# Designing a minibinder for a Streptomyces Knr4/Smi1-like protein

The target is a Knr4/Smi1-like domain-containing protein from Streptomyces, possibly just one domain of it. Its binding site combines loops rich in glycine and acidic residues with neighbouring helices and strands.

Target sequence: MWRGLIEASGAGRSCPPADPAVLQRVEQSLGHPLPPELSALLLQTDGIEGPYGEGLVWPAEQILKNNETFRTDPQTRSLYRPFVSLLFIGDNGGGDQFALLRACERADVHVWDHETDERSPVAPDLAGYVRRALESGGEDWYRQP

Starting minibinder, 63 residues: MTREELKKLLYLLIISDPRPGRVRIKDVVKKFNKLGVPPEEVYKVFKEVWEENMVELIARARR

Folding the sequences together gives this model.
């Protein structure tokens, strides 16, 4: 249960559940389904905020807006490799972003390093990602020990 | 201060940093809390700045 995981951390905040109709609209606009684990998360809590308001998991409408920007903006196309294989889901309270693989049933979470364009796996699933991020105290937990 | 004034200050704080994408919300919240701005106001406006300027701010880090 996502709310229980967030509450047990003592650090994050949950949100009201997403409207299933909103999720359907988001999937229609993106042109592909959301990964099942992400859909399940959003139906329990429409996003997860860190202790300083970080968007660890964005609300569904924000996921749509941000992914449309990453995928279509001419400047991102000129600066970075294509983002079509990624589904961005949250950030670190700065410029780095976290993503799922768009066409993958596995919910491996990758970090996108905005300075280097590296795409690296950092958690084996959404629960691991959220747990590690909330336990970090806002630090860059996804960078080396 | 007004929301628009805070928004302009946060934009300038981020864009003037040598590494704009490494300006973290937790440090910004702490700074403005010392100036009497409530934390919730800071992170709402910080997110607005990022949402409106995301490509520009990321692109500066690339260069």
């Amino acid at each position: 249960m996502w709310r229980g995981l967030i509450e047990a951390s003592g650090a994050g905040r949950s949100c009201p559940p997403a409207d299933p109709a909103v999720l359907q609209r988001v999937e229609q606009s993106l042109g592909h389904p959301l990964p099942p684990e992400l859909s399940a998360l959003l139906l329990q809590t429409d996003g997860i905020e860190g202790p300083y308001g970080e968007g660890l998991v964005w609300p569904a409408e924000q996921i749509l807006k941000n992914n449309e920007t990453f995928r279509t903006d001419p400047q991102t196309r000129s600066l970075y490799r294509p983002f079509v294989s990624l589904l961005f889901i949250g950030d670190n309270g700065g410029g780095d972003q976290f993503a799922l693989l768009r066409a993958c049933e596995r919910a491996d979470v990758h970090v996108w390093d905005h300075e280097t364009d590296e795409r690296s796996p950092v958690a084996p699933d959404l629960a691991g990602y959220v747990r590690r991020a909330l336990e970090s105290g806002g630090e860059d937990w996804y960078r080396q020990p | 201060m007004t929301r628009e004034e805070l928004k302009k200050l946060l934009y300038l704080l981020i864009i003037s940093d040598p590494r704009p994408g490494r300006v973290r919300i937790k440090d910004v919240v702490k700074k403005f809390n010392k100036l009497g701005v409530p934390p919730e106001e800071v992170y709402k406006v910080f997110k607005e700045v990022w949402e409106e300027n995301m490509v520009e701010l990321i692109a500066r880090a690339r260069r």

All structures and outcomes here are computed predictions, with no experiments behind them. Each mutant is made from, and compared with, the best design so far, called the parent. Substitutions are always in the binder.

## E51Q

What happens when E51, which rests against target Q62 from helix 3, loses its charge?

The mutant ranks about the same and is not kept. Q51 adds a hydrogen bond to Q62, while binder R24 loses its bonds to the target backbone, so gain and loss may cancel.

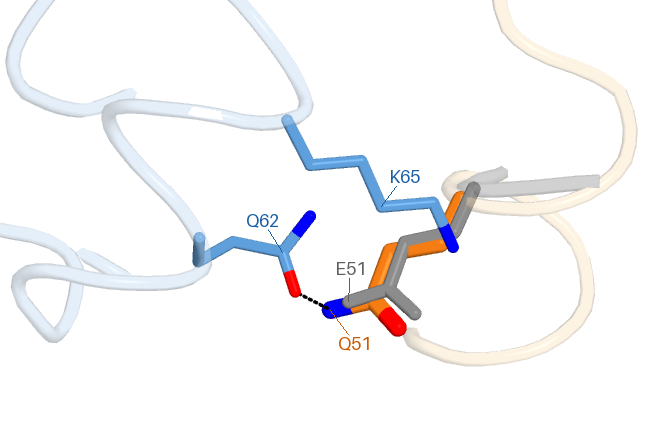
E51Q near target Q62 and K65, with the old side chain gray, the new one orange and target residues blue. Each close-up shows one of several predicted models, with close polar atoms joined by dashes; some don't hold up in repeat predictions, and the text doesn't count them.

## R19K

Can lysine replace loop residue R19, which only grazes target E115?

Predicted affinity hardly changes, and the parent stays. K19 makes no steady contact, and there was probably little to lose.

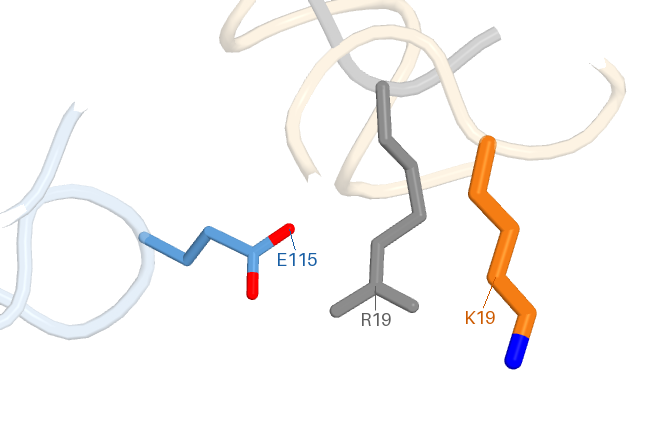
R19K beside target E115.

## I25P

In helix 2, I25 touches target Y52 and G93 and shares a backbone hydrogen bond with G93. What does proline do here?

It is expected to enhance affinity greatly, and this mutant becomes the parent. P25 still touches G93 but leaves Y52 and, lacking an amide hydrogen, gives up the hydrogen bond. These contacts do not explain the gain; proline's rigid ring may hold the backbone in a shape suited to the site.

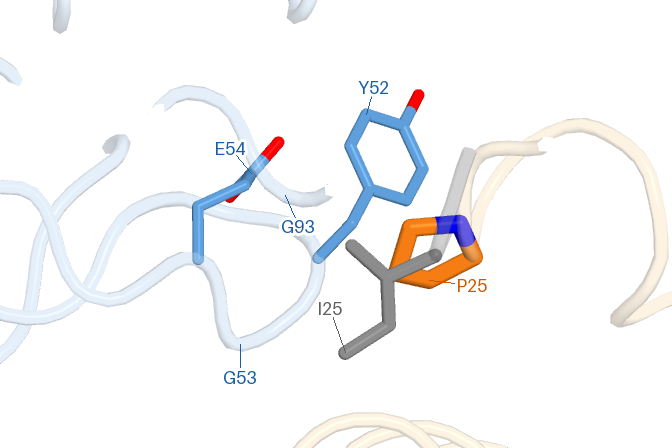
I25P with target Y52, G53, E54 and G93.

## E51D and M54R

On helix 3, E51 touches target Q62, and M54 lies against target N66, T69 and F70. How do aspartate and arginine fare in their places?

The mutant ranks higher, and both substitutions are carried forward. D51 stays against Q62. R54 contacts target W58, N66 and F70, forms a salt bridge with D91 and hydrogen-bonds to Q97. Arginine plausibly suits a patch where aromatic rings adjoin an acid, though neither substitution is tested alone.

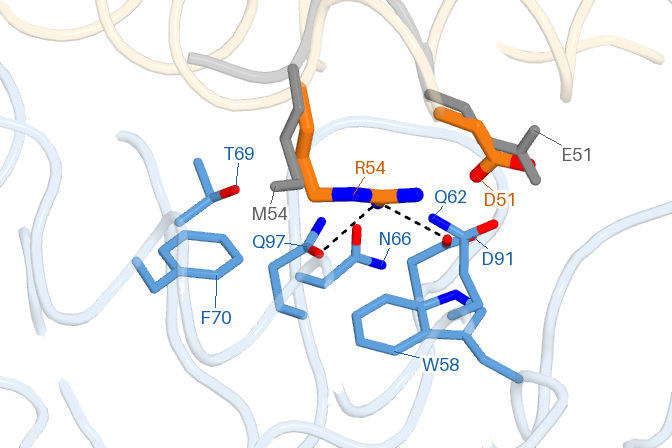
M54R and E51D with target W58, Q62, F70, D91 and Q97.

## R22W and P25I

Loop residue R22 forms salt bridges with target D96, D113 and E115, while P25 touches target Y52 and G93. What follows from tryptophan at 22 and a return to isoleucine at 25?

Together they are expected to reduce affinity, so the parent stays. W22 lies against target H114, E115 and R143 and hydrogen-bonds to E115, but cannot form salt bridges. I25 regains its backbone bond. Losing the charge, the proline or both could be responsible.

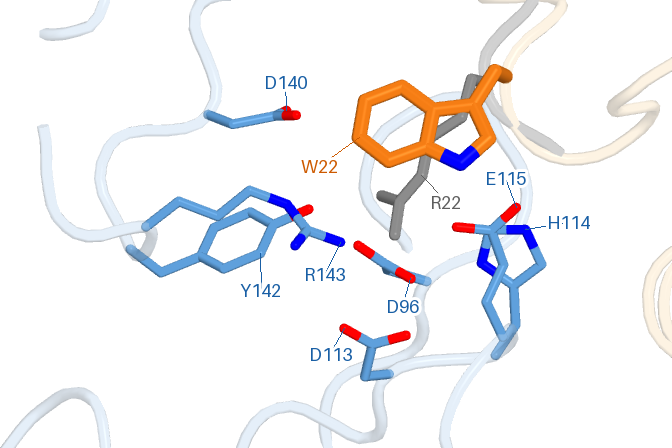
R22W among target D96, D113, H114, E115 and R143.

## W50M

W50 of helix 3 lies across target G94 and G95. Can methionine do the same job?

This mutant ranks lower and is dropped. M50 reaches only G94. Glycines leave their backbone exposed, and a flat indole ring probably covers it better than a thin, flexible chain.

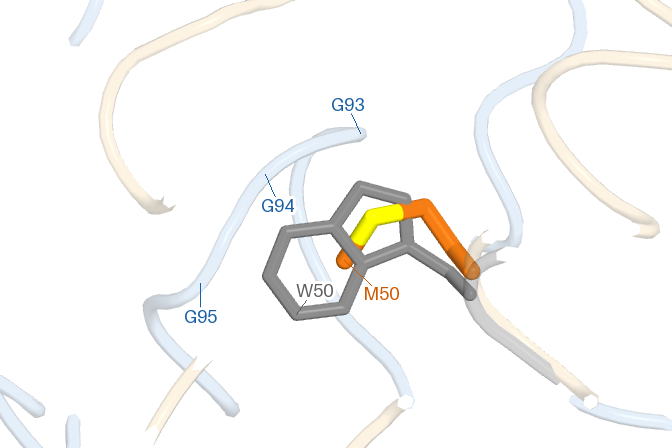
W50M beside target G93, G94 and G95.

## R24E and V55I

Loop residue R24 pairs with target D140, and V55 of helix 3 touches target T69, Q75 and T76. What if the first becomes glutamate and the second isoleucine?

Predicted affinity falls, and the pair is discarded. E24 hydrogen-bonds to target N92 but sits near the like charge of D140, and binder K26 loses its salt bridge to target E139. I55 adds contact with target F70. Repulsion is the likelier cause, though the two effects are not separated.

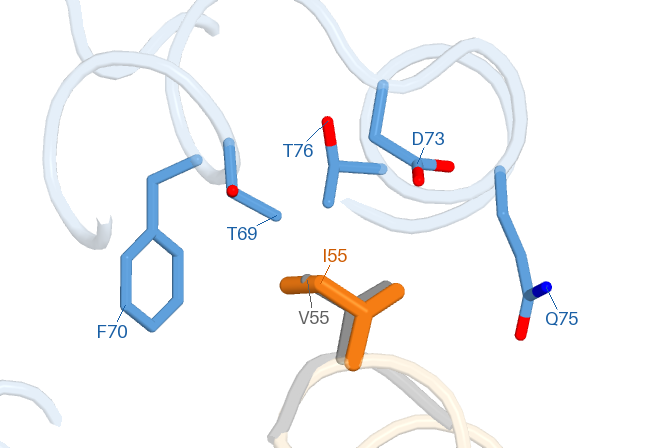
V55I with target T69, F70, Q75 and T76.

## R22A

What happens when R22, salt-bridged to target D96, D113 and E115, is trimmed to alanine?

The mutant ranks far lower, so arginine stays. A22 has no lasting contact with the target, and binder R19 also loses a salt bridge to E115. This single substitution suggests that engaging the acidic patch matters a great deal.

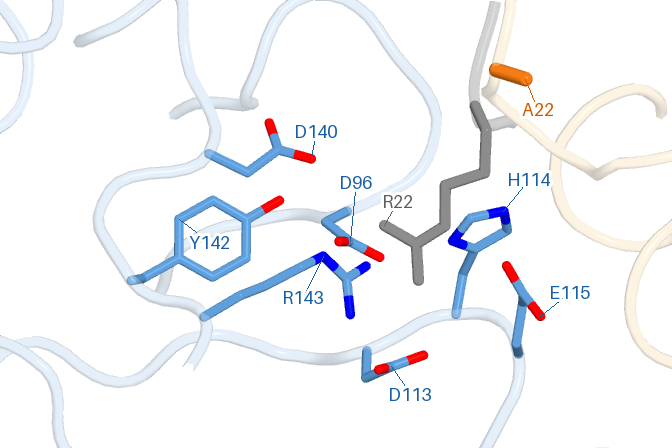
R22A facing target D96, D113, H114 and E115.

## G21L and R62D

Loop residue G21 shares a backbone hydrogen bond with target G95. R62, ending helix 3, touches target L79 and Y80 and bonds to the backbone of E115 and T116. How do leucine at 21 and aspartate at 62 compare?

They are expected to reduce affinity sharply, and neither is kept. The binder shifts on the target, L21 trades G95 for target H114 and E115, and D62 makes no steady contact. Leucine may crowd the loop, or aspartate may be too short and too negative for this surface.

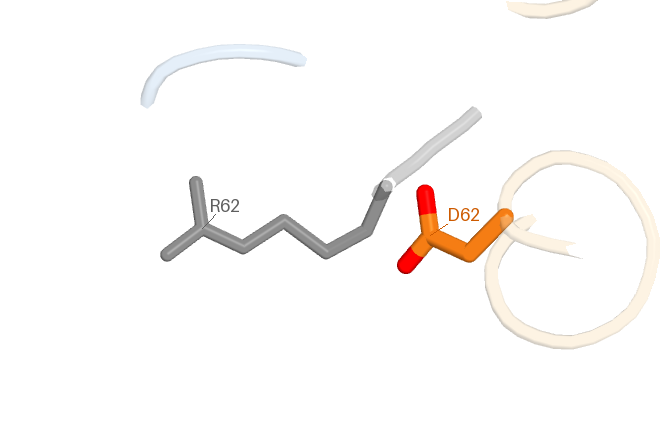
R62D, with the old binder laid onto the new pose and no target residue near enough to draw.

## R22H and R62V

Can histidine replace R22 at the target's acidic patch while valine replaces R62 beside target L79 and Y80?

The ranking is about level, and the parent is retained. H22 lies against target H114 and E115 and hydrogen-bonds to E115; V62 touches L79 and H114. Unless valine is offsetting a loss, the salt bridges at 22 appear dispensable when a suitable polar side chain stays engaged.

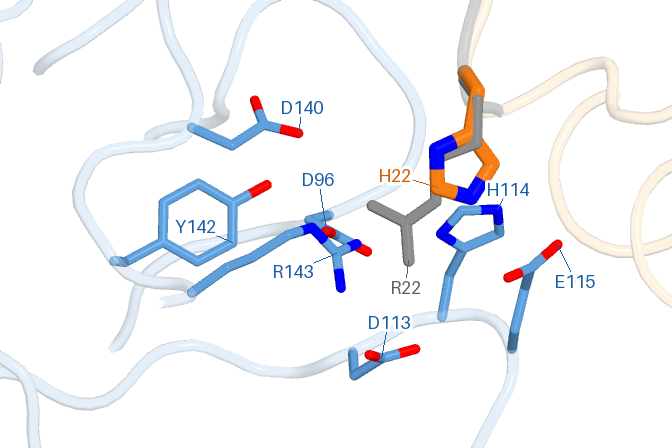
R22H among target D96, D113, H114 and E115.

## Y43A and V55I

On helix 3, Y43 touches target Y52, and V55 touches target T69, Q75 and T76. What comes of alanine at 43 with isoleucine at 55?

The combination is expected to enhance affinity and becomes the parent. A43 still touches Y52, now joined by binder V29, and I55 again reaches target F70. A closer fit at either position could explain the gain. It also strengthens the suspicion that R24E caused the earlier drop.

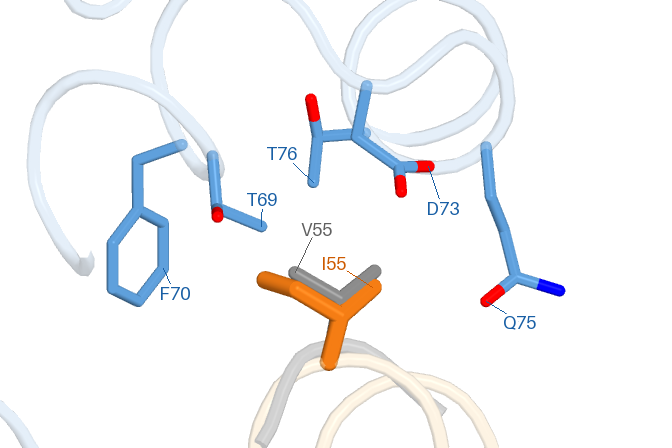
V55I beside target T69, F70, D73, Q75 and T76.

## R54K

R54 now touches target W58 and F70 and bonds to D91 and Q97. Does it matter which basic residue sits here?

Lysine ranks about the same, and the parent keeps arginine. K54 loses W58 but preserves the F70 contact, the salt bridge and the hydrogen bond, suggesting that a long, positive side chain is sufficient.

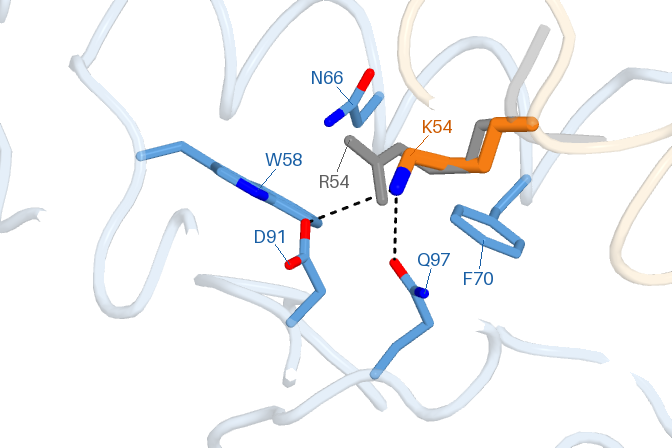
R54K with target W58, F70, D91 and Q97.

## F46E

F46 of helix 3 only brushes target G93. What does glutamate do there?

It is expected to reduce affinity and is not adopted. E46 makes only glancing contact with target Y52 and G93, and binder R24 loses its bond to target G138. Direct contacts explain little; phenylalanine may support the binder's own fold, where a charge would be costly.

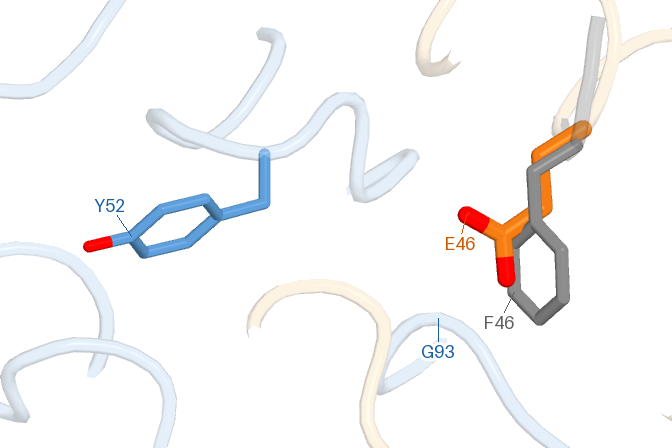
F46E near target Y52 and G93.

## G21N and R24Q

G21 bonds to target G95, while R24 pairs with target D140 and bonds to the backbone of N92 and G138. How does this loop respond to asparagine at 21 and glutamine at 24?

The mutant ranks far lower, leaving the parent in place. N21 keeps the G95 bond and touches target H114, but Q24 merely skims target G138, E139 and D140. Losing arginine's interactions is a plausible cause, although a side chain at 21 may also strain the loop.

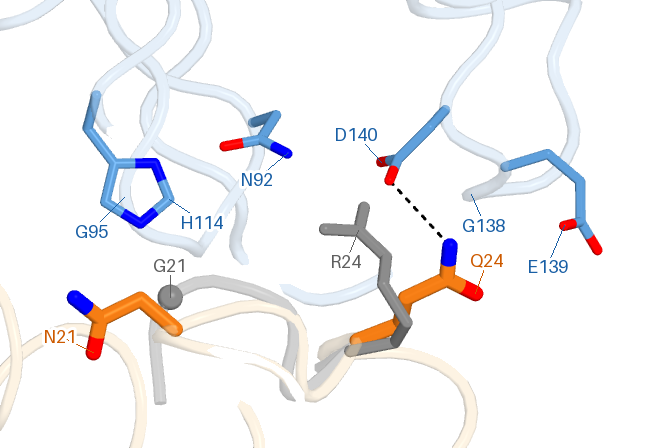
R24Q and G21N with target N92, G95, H114, G138 and D140.

## A43W and A59L

On helix 3, A43 touches target Y52 and A59 touches target Q75. What is the effect of the larger tryptophan and leucine?

Expected affinity is essentially unchanged, and both alanines stay. W43 adds target G53 and L59 remains on Q75, while binder I55, I58 and A61 lose contacts. The extra bulk seems only to redistribute the packing.

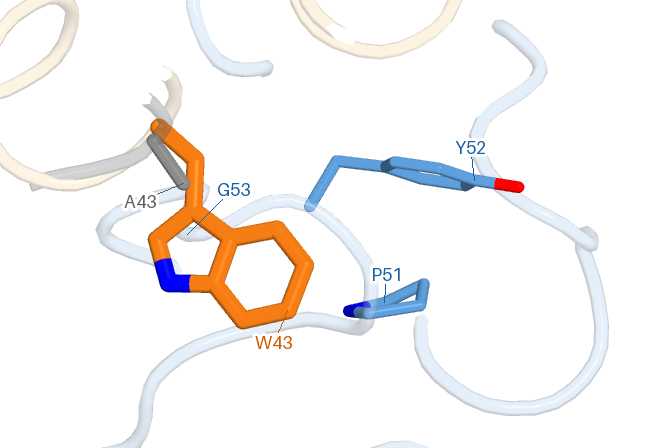
A43W beside target P51, Y52 and G53.

## W50M in the current parent

W50 still covers target G94 and G95. How does methionine fare now that the binder carries A43 and I55?

A large reduction in affinity is predicted, so tryptophan remains. M50 again misses G95, and this time binder R24 exchanges target N92, G138 and D140 for a salt bridge with E139. That rearrangement may account for the steeper fall.

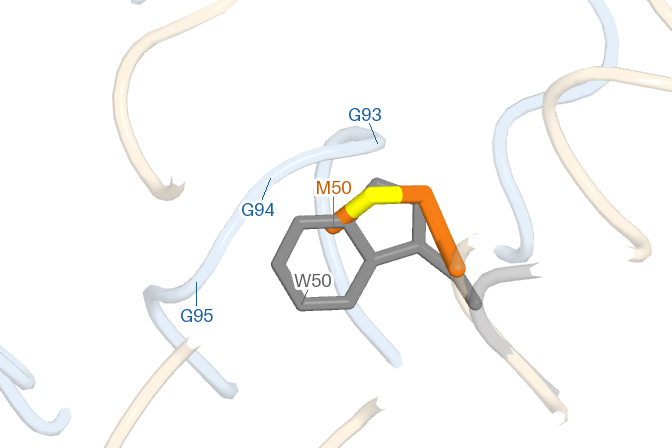
W50M against target G93, G94 and G95.

## E56L and R63Q

E56 in helix 3 and R63 at the binder's tail both graze target Q75. What if they become leucine and glutamine?

The mutant ranks alongside the parent and is not kept. L56 still only grazes Q75, and Q63 has no steady contact, as might be expected of peripheral positions.

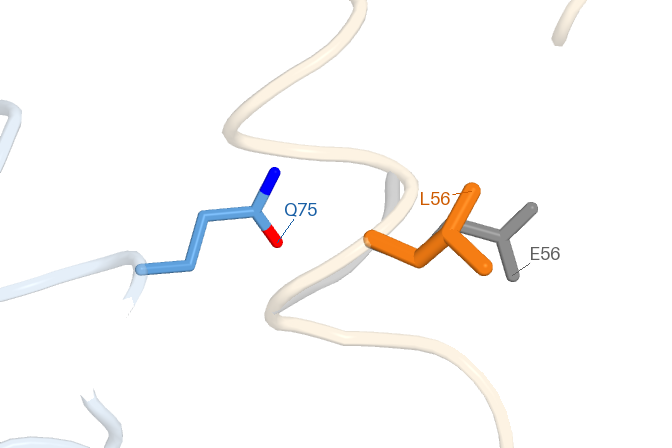
E56L near target Q75.

## The final design

The best design carries I25P, Y43A, E51D, M54R and V55I. It ranks far higher than the start, and its interface is predicted with confidence.

Final sequence: MTREELKKLLYLLIISDPRPGRVRPKDVVKKFNKLGVPPEEVAKVFKEVWDENRIELIARARR

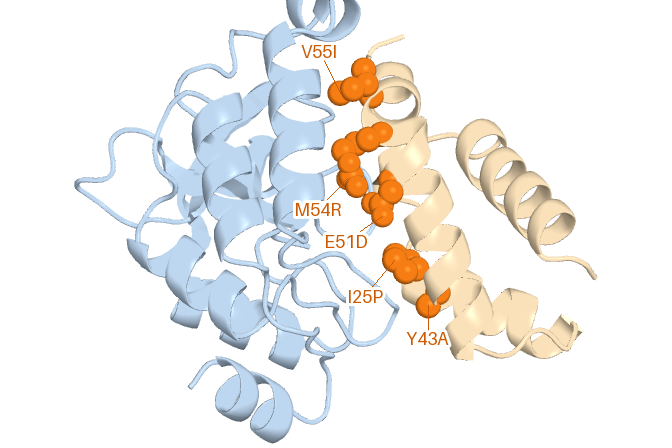
The final complex, with the target pale blue, the binder pale orange and side chains that differ from the start as orange spheres.

## What does this target want from a binder?

The predictions favor a binder loop with glycine at 21 against target G95, arginine at 22 among target D96, D113 and E115, and arginine at 24 beside target D140. Histidine at 22 is tolerated, at least alongside R62V. Proline at 25 gives the clearest gain from a single substitution.

Along helix 3, they favor tryptophan at 50 over the target's glycines and a long, positive side chain at 54 reaching target D91 and Q97. Hydrophobic I55 and I58 meet target F70 in the final model, and alanine suffices at 43.

The predictions argue against alanine at 22, methionine at 50 and glutamate at 46. Replacing G21 or R24, or placing aspartate at 62, also looks unfavorable, though that evidence comes only from paired substitutions.